The target is a TNase-like domain-containing protein from Hyphomonadaceae.

Target sequence: MRQSYRLGIFAVFLAAASCSAPPPENLCDENPECLAGRADAVRPVDGDTYQLQGRRFRLIGYDSPETSPHAECLAEADLGEETVSAVQQIFRDADQVQILFRGVDEYGRGRAHVYLDGVHVGHLLEQRGLAQRWNEDRSEAKPSWCE

Starting minibinder sequence: QEEDEDLSEEEREERRRQRREARLWAAAFGIAERISEIFEKAIERAGGDEELQEKIREAYKGAHQRLKKAYNEALKLI

Predicted starting complex, target first:
Amino acid sequence: MRQSYRLGIFAVFLAAASCSAPPPENLCDENPECLAGRADAVRPVDGDTYQLQGRRFRLIGYDSPETSPHAECLAEADLGEETVSAVQQIFRDADQVQILFRGVDEYGRGRAHVYLDGVHVGHLLEQRGLAQRWNEDRSEAKPSWCE
Amino acid sequence: QEEDEDLSEEEREERRRQRREARLWAAAFGIAERISEIFEKAIERAGGDEELQEKIREAYKGAHQRLKKAYNEALKLI
């Protein structure tokens, strides 16, 4: 990451809303870079990588443990497998998804906040111990899943 | 009971509609990715010029607004 590519006020506005209250049901009415659709059109690959018609994009705002071979330790790999199962269940149980787009990574994949029926996917996983808050746009250190 | 495995014509039409919607949504998401790439490069080229960066951010918002409008209109047609 050679620079912060946050588009200014959007990231600050949404982050504040995420900390104090769930986003409003009309999030996409208030944010031009937000698209909504059926949750069953999105297929989670793991805790922070999802697909829409084969197009991969990344959940931001939280970090999730990796599965093998990308996990850095056995504990992370075990949590990663649990996370894959949990996020699949969370998407199966949801009706609507809102995707708030916040740019792309260095490979051109979309980076987005993702809300299922008004609740951030990262928050749903965090409640299960399967995600940690991580604001990489503020250059925070990535959380550890080892040790 | 296996009777729940049969699909009515109404159910088949709804599944076809859902597939069309998902494809349209994926196309809109891909355009949003291209918009982000273009404007991120523009911000980088603007350097520290705050006035120019502000104009670029406004154009970025406008591009997304036009994309969303087109997407919503297309949804009404399918």

Every structure and outcome described here reflects how a structure prediction model saw the interface, and none was measured in a laboratory.

## Mutant 1: positions 22 and 64

The first mutant combined A22->S and H64->N, and it ranked worse than the starting design, which served as the reference. In the binder's second helix, A22 had rested against target Q53, whereas serine only grazed Q53 and A41. In the third helix, N64 kept the histidine's contacts with target P32 and E33. The looser fit at position 22 may have mattered, but the two effects could not be separated.

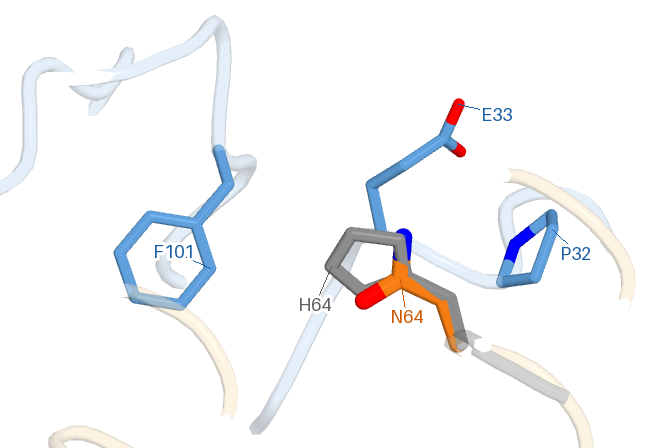
H64->N beside target P32, E33 and F101, with the old side chain in gray, the new one in orange and target residues in blue. Each close-up shows one of several predicted models, with close polar atoms joined by dashes; the text counts only contacts that most of the models share.

## Mutant 2: position 40

With E40->R, the modelled interface deteriorated. The glutamate, in helix 2 of the binder, had formed a hydrogen bond with the backbone of target V104, while arginine hardly reached that residue. A carboxylate can accept a hydrogen bond from a backbone NH and arginine's side chain cannot, which probably contributed to the loss.

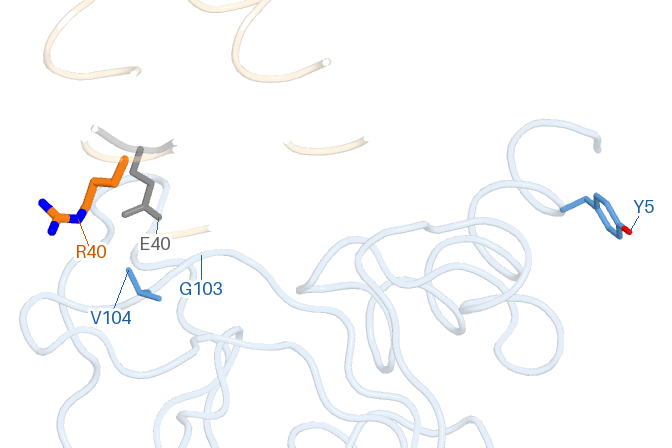
E40->R near target Y5, G103 and V104.

## Mutant 3: positions 33 and 64

Together, E33->Q and H64->K were predicted to destabilize the complex severely. Binder E33 had formed a salt bridge with target R55, hydrogen-bonded to the G110 backbone and lain against F101, V104 and R109. The mutant could not be placed reliably on the target, so its contacts were unknown. It had both lost a negative charge and gained a positive one, and neither mutation could be blamed individually.

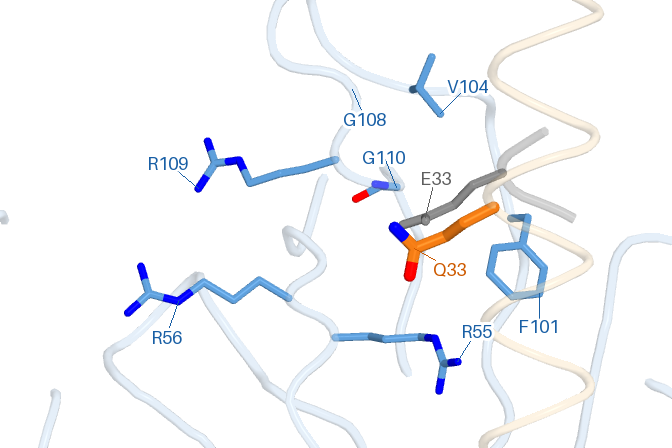
E33->Q among target R55, F101, V104, R109 and G110.

## Mutant 4: position 40

E40->V ranked worse than the reference. Valine made no lasting contact with the target, and the hydrogen bond to the backbone of target V104 disappeared. A positive side chain and a hydrophobic one had now both fallen short, suggesting that the glutamate's ability to accept a hydrogen bond was useful here.

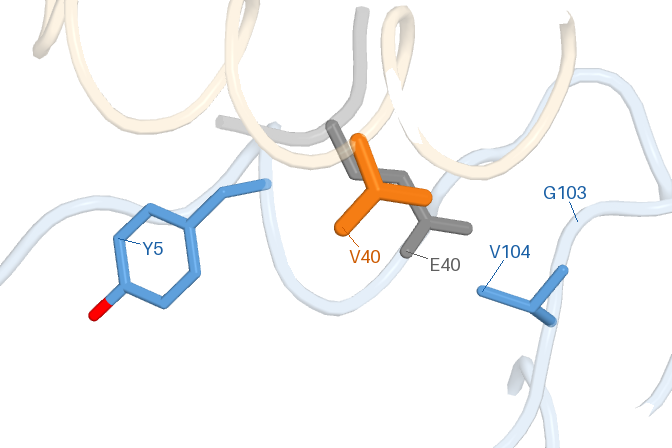
E40->V near target Y5, G103 and V104.

## Mutant 5: position 64

The mutation H64->A left the ranking essentially unchanged, and the reference was retained. Alanine still touched target P32 but no longer reached target E33. The histidine ring therefore seemed to add little in this design, a reminder that a side chain can make a contact without being needed.

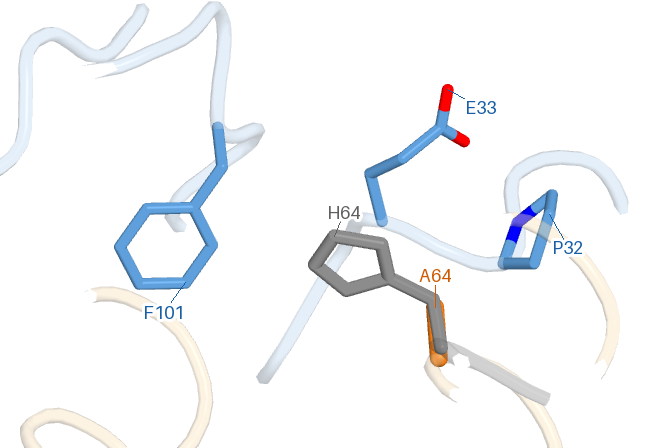
H64->A beside target P32, E33 and F101.

## Mutant 6: positions 18 and 36

Q18->E with S36->N was predicted to weaken binding. In the reference, binder Q18 had leaned on target R38, and binder S36 on target F101 and G103. A glutamate near an arginine might be expected to form a salt bridge, but the mutant's placement was too uncertain to show whether it did, or whether the larger asparagine fitted.

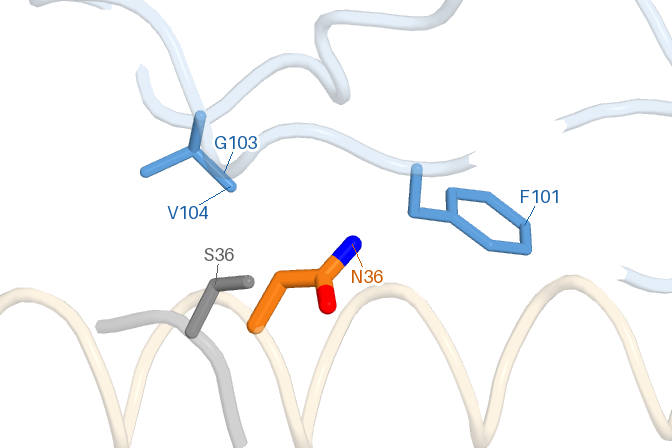
S36->N facing target F101, G103 and V104.

## Mutant 7: positions 32 and 60

The pair A32->R and Y60->F ranked far worse. Binder A32 had sat against target F101, while Y60, in helix 3, had only brushed target F10, E33 and F101. No dependable arrangement of the complex emerged. A long, charged arginine may have been hard to fit where a methyl group met an aromatic ring, although the loss of the tyrosine hydroxyl could also have contributed.

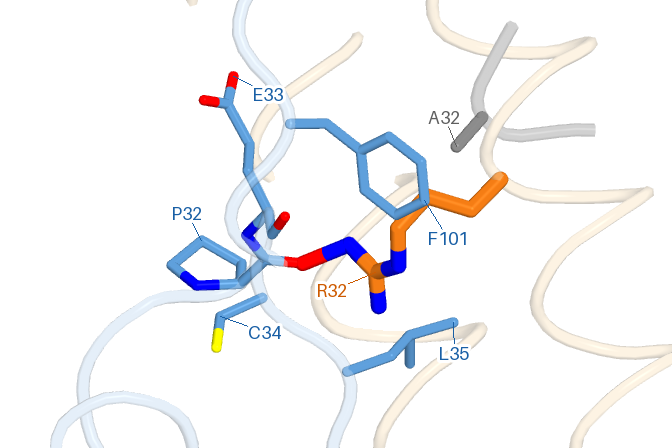
A32->R near target P32, E33, L35 and F101.

## Mutant 8: position 68

K68->Q improved the modelled interface greatly, and this mutant became the reference. The lysine, in helix 3, had hydrogen-bonded to the backbone of target C28, N31 and C34 and touched P32 and L35. Glutamine kept all three backbone partners and the L35 contact, giving up only P32.

The contacts alone did not explain so large a gain. One possibility is that a neutral amide, able both to donate and to accept hydrogen bonds, satisfied this stretch of backbone without the cost of drawing a charged group out of water.

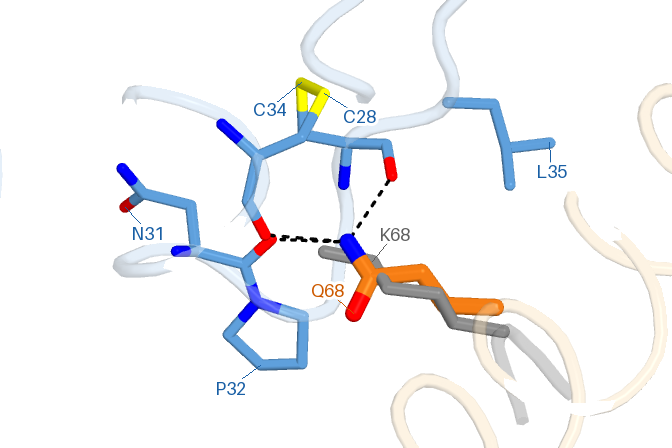
K68->Q beside target C28, N31, P32, C34 and L35.

## Mutant 9: positions 32 and 33

When A32->G was combined with E33->K, the modelled interaction got much weaker, and the binder had no trustworthy position on the target. Glycine removed the methyl group that had touched target F101, and it generally makes helices less stable. Lysine put a positive charge where glutamate had paired with target R55, close to R109 as well. Either change could plausibly have been harmful.

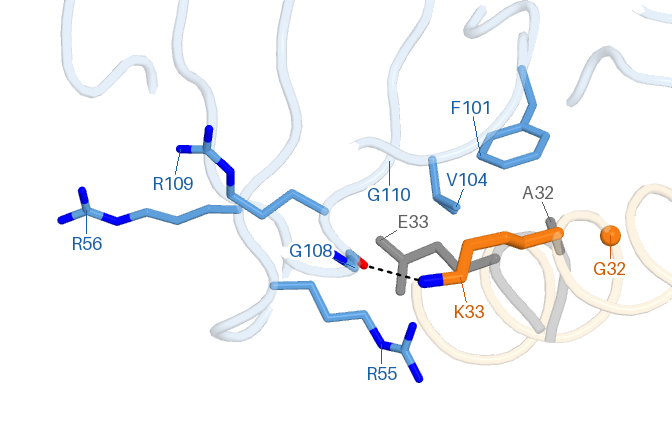
E33->K and A32->G near target R55, F101, V104, R109 and G110.

## Mutant 10: positions 36 and 54

A mutant carrying S36->L and E54->Q ranked far below the reference. Binder S36 had contacted only target G103 in the current model, and leucine extended this to F101 and V104. However, binder E33 and E37 both lost their contacts with V104. Position 54, in helix 3, stayed clear of the target with either residue. The bulkier leucine may have gained contacts by displacing its neighbors, though an indirect effect of E54->Q could not be excluded.

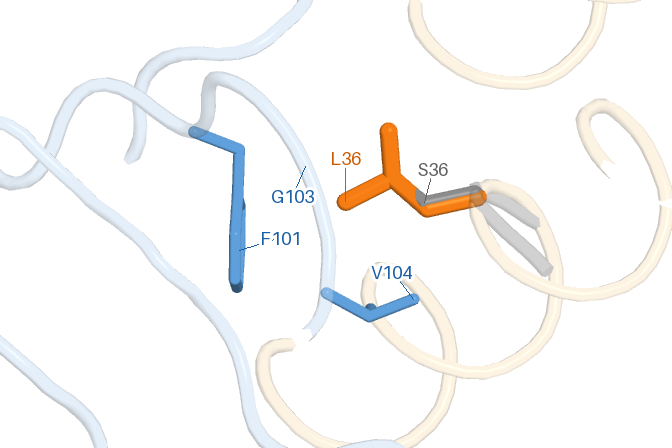
S36->L facing target F101, G103 and V104.

## Mutant 11: positions 29 and 40

F29->L and E40->L were predicted to weaken binding sharply. Binder F29 had occupied a largely hydrophobic patch formed by target L52, R55, F57, I99, F101 and G110. Leucine kept four of these partners but fell short of I99 and G110, so it probably filled the site less completely. Position 40 was only marginally in contact before and after, yet both earlier replacements there had ranked worse, and it may have shared in the loss.

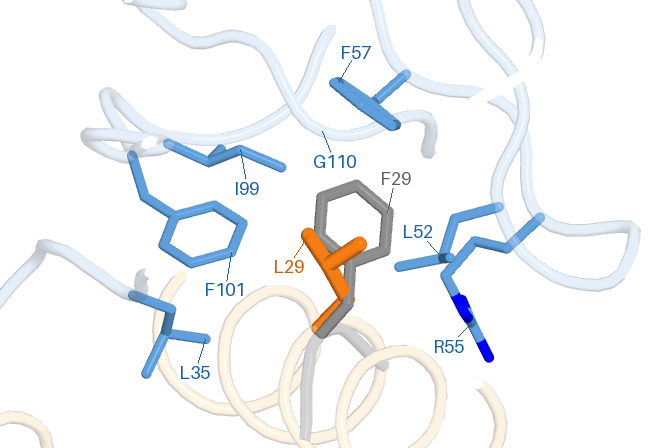
F29->L among target L52, R55, F57, I99, F101 and G110.

## Mutant 12: positions 18 and 65

Q18->A together with Q65->S was predicted to stabilize the complex, and both mutations were carried into the new reference. A18 retained the glutamine's contact with target R38, while S65, in helix 3, largely withdrew from target P32. Binder E14, one helical turn from position 18, gained a salt bridge with R38. The smaller alanine may have made room for this pairing, but neither mutation was tested alone.

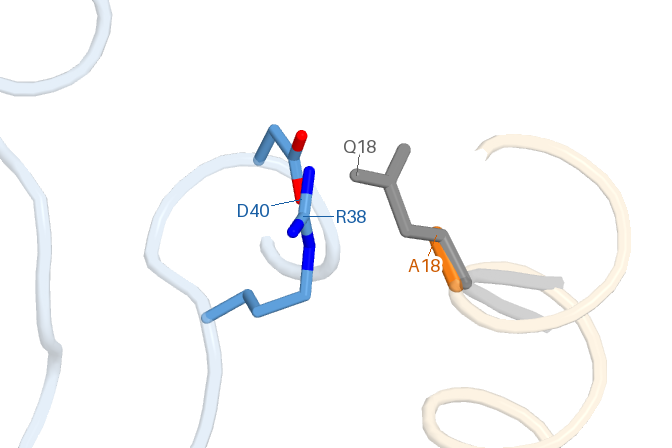
Q18->A near target R38 and D40.

## Mutant 13: positions 26 and 30

The modelled interface deteriorated badly with A26->F and G30->A. Binder A26 had lain against target Q53, with its backbone hydrogen-bonded to R55, and binder G30 had just grazed R55. The mutant yielded no reliable model of the complex. Both mutations added volume where helix 2 ran close to the target, so crowding was a reasonable, if unconfirmed, explanation.

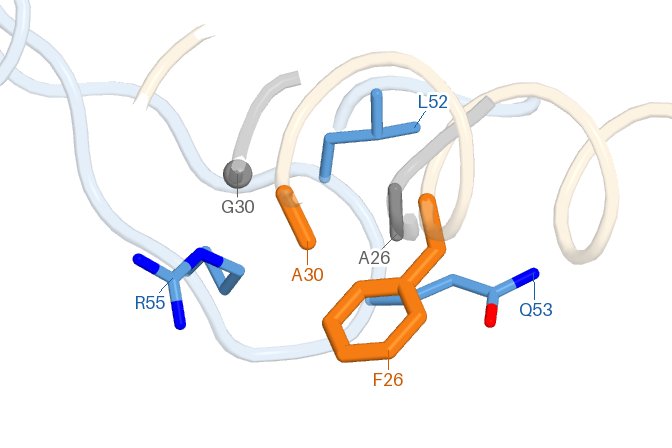
A26->F and G30->A opposite target L52, Q53 and R55.

## Mutant 14: position 64

H64->L ranked worse than the reference. Leucine kept the contact with target E33 but lost P32, and binder Y60 also lost its contact with target E33. Because alanine had been tolerated in the starting design, the absence of the histidine ring was unlikely to be the whole cause. The branched leucine may instead have fitted poorly against this target loop.

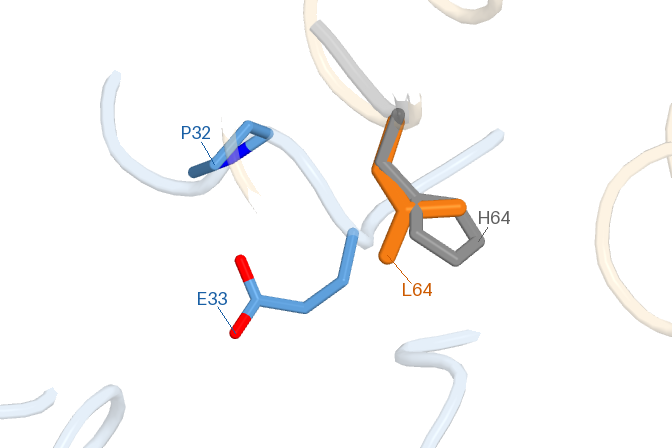
H64->L beside target P32 and E33, with the old binder laid onto the new pose.

## Mutant 15: positions 25 and 33

With W25->L and E33->Q, the modelled interaction got stronger, and this mutant became the reference. Binder W25 had spread across target L35, A36, G37, A41, V42, L52, V97 and I99, whereas leucine touched only L35 and L52. Nearby, binder E21, A22 and A28 gained contacts with target R38, A41 and L35 respectively, although A22 left Q53. The smaller side chain may have let the helix settle differently.

Binder Q33 gave up the salt bridge with target R55 and the contact with R109, but kept V104 and the hydrogen bond to the G110 backbone, and added F101. Binder R34 lost its hydrogen bond to the backbone of target G108, but also its potentially repulsive proximity to R55. The gain belonged to the pair of mutations. Since E33->Q had ranked far worse alongside H64->K, its effect evidently had to be judged in context.

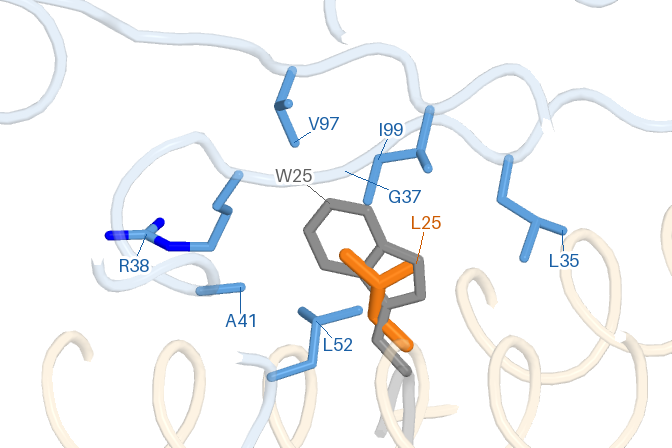
W25->L among target L35, G37, A41, L52, V97 and I99.

## Mutant 16: positions 28 and 68

A28->K and Q68->R were predicted to destabilize the complex greatly. Binder A28 had touched target L35, and Q68 had hydrogen-bonded to the backbone of target C28, N31 and C34. The mutant's position was too doubtful for new contacts to be read. A poor fit for arginine would agree with the earlier advantage of glutamine over lysine, but a long, charged residue beside target L35 could have been just as costly.

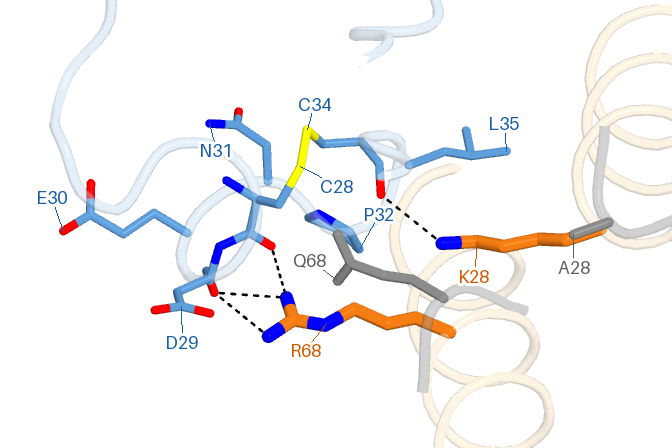
Q68->R and A28->K near target C28, N31, P32, C34 and L35.

## Mutant 17: positions 33 and 36

The combination of Q33->W and S36->M ranked worse. Tryptophan reached target R55, R56, F57, G108 and R109, but left F101 and V104, and its backbone hydrogen-bond partner changed from G110 to G108. Methionine kept the serine's contacts with target F101 and G103 but lost V104.

Binder F29 gained target R55 while losing I99 and G110, binder A28 lost target L35, and binder Y60 gained target E33. The two larger side chains appeared to have shifted the helix, trading hydrophobic contacts for more polar surroundings.

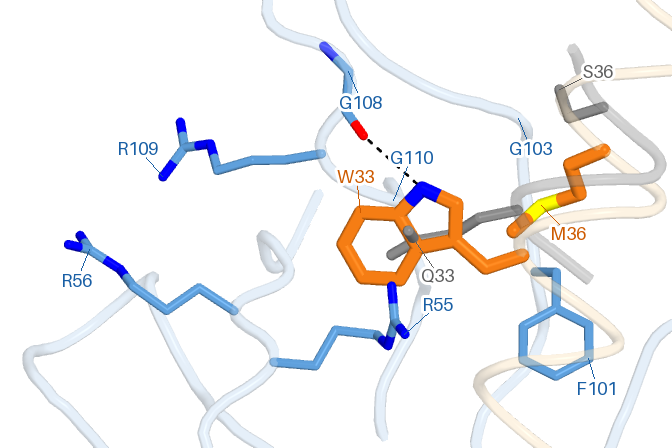
Q33->W and S36->M near target R55, R56, F101, G103, G108 and G110.

## Mutant 18: positions 14 and 68

Binding was predicted to weaken with E14->D and Q68->M. The shorter aspartate preserved the salt bridge with target R38. Methionine rested on target L35 but made none of the glutamine's hydrogen bonds to the backbone of C28, N31 and C34. Binder H64 also lost target P32, while binder F29 gained L35. The missing hydrogen bonds were the likelier cause, although the mutations were not separated.

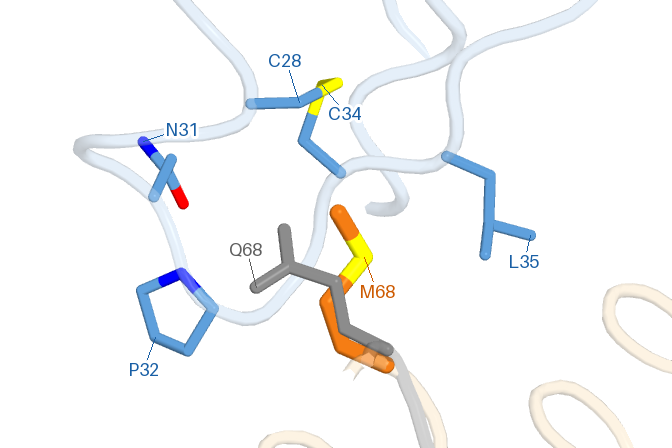
Q68->M beside target C28, N31, P32, C34 and L35.

## Mutant 19: positions 29 and 71

F29->M with Y71->R made the modelled interaction weaker. Methionine covered much of the phenylalanine's patch, losing target G110 and gaining R55. R71, in helix 3, kept the tyrosine's hydrogen bond to the backbone of target A36 but lost its contact with L35.

Binder Q33 moved from target F101 and V104 toward R109 and the R56 backbone. Binder A26 regained its backbone hydrogen bond to target R55, and binder E21 lost R38. Removing two aromatic rings probably loosened the hydrophobic fit, though the share of each was unknown.

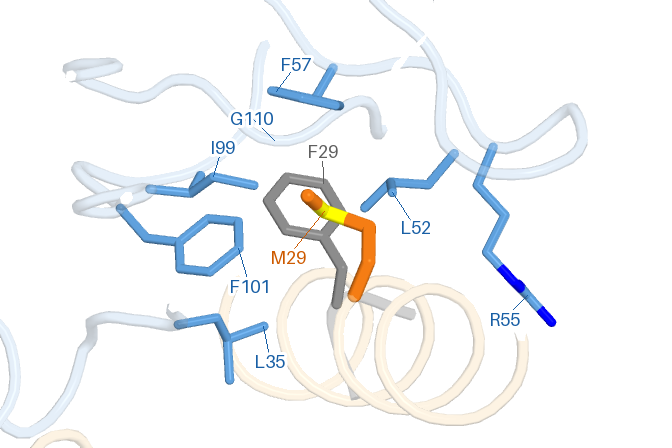
F29->M among target L52, R55, F57, I99, F101 and G110.

## The best design

Mutant 15 was the best design overall. It carried Q18->A, W25->L, E33->Q, Q65->S and K68->Q, ranked far better than the starting design, and had a confidently predicted interface.

Final sequence: QEEDEDLSEEEREERRRARREARLLAAAFGIAQRISEIFEKAIERAGGDEELQEKIREAYKGAHSRLQKAYNEALKLI

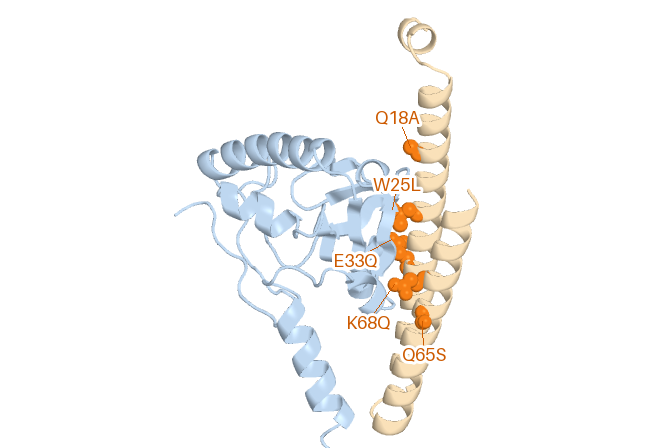
The whole final complex, with the target in pale blue, the binder in pale orange and the side chains that differ from the start as orange spheres.

## What the predictions favored

The predictions favored a binder whose second helix covered the target's hydrophobic strands. Binder F29 sat against target L52, F57, I99, F101 and G110, and the medium-sized L25 sufficed against L35 and L52. Small side chains at binder positions 22, 26, 28, 32 and 36 completed this face. Mutants that enlarged any of them ranked worse, though always with a second mutation present.

Polar side chains were favored where they could reach the target's backbone. The clearest case was a neutral glutamine at binder position 68, bonded to target C28, N31 and C34. Binder Q33 bonded to target G110 without needing a salt bridge, and Y71 bonded to target A36 while covering L35. At the edges, the predictions favored binder E14 paired with target R38, alongside a small A18. They also favored keeping glutamate at position 40, even though its contact did not persist. Position 64 tolerated histidine or alanine, but was less suited to leucine.

The changes to avoid, on this evidence, were added bulk along the close-fitting face of helix 2, replacement of the aromatic ring at position 29, and loss of hydrogen bonding at position 68. Every mutant that introduced a lysine or arginine at the interface also ranked worse. Throughout, a side chain that touched more of the target was no guarantee of a better prediction, and its effect on its neighbors' fit often seemed to matter as much.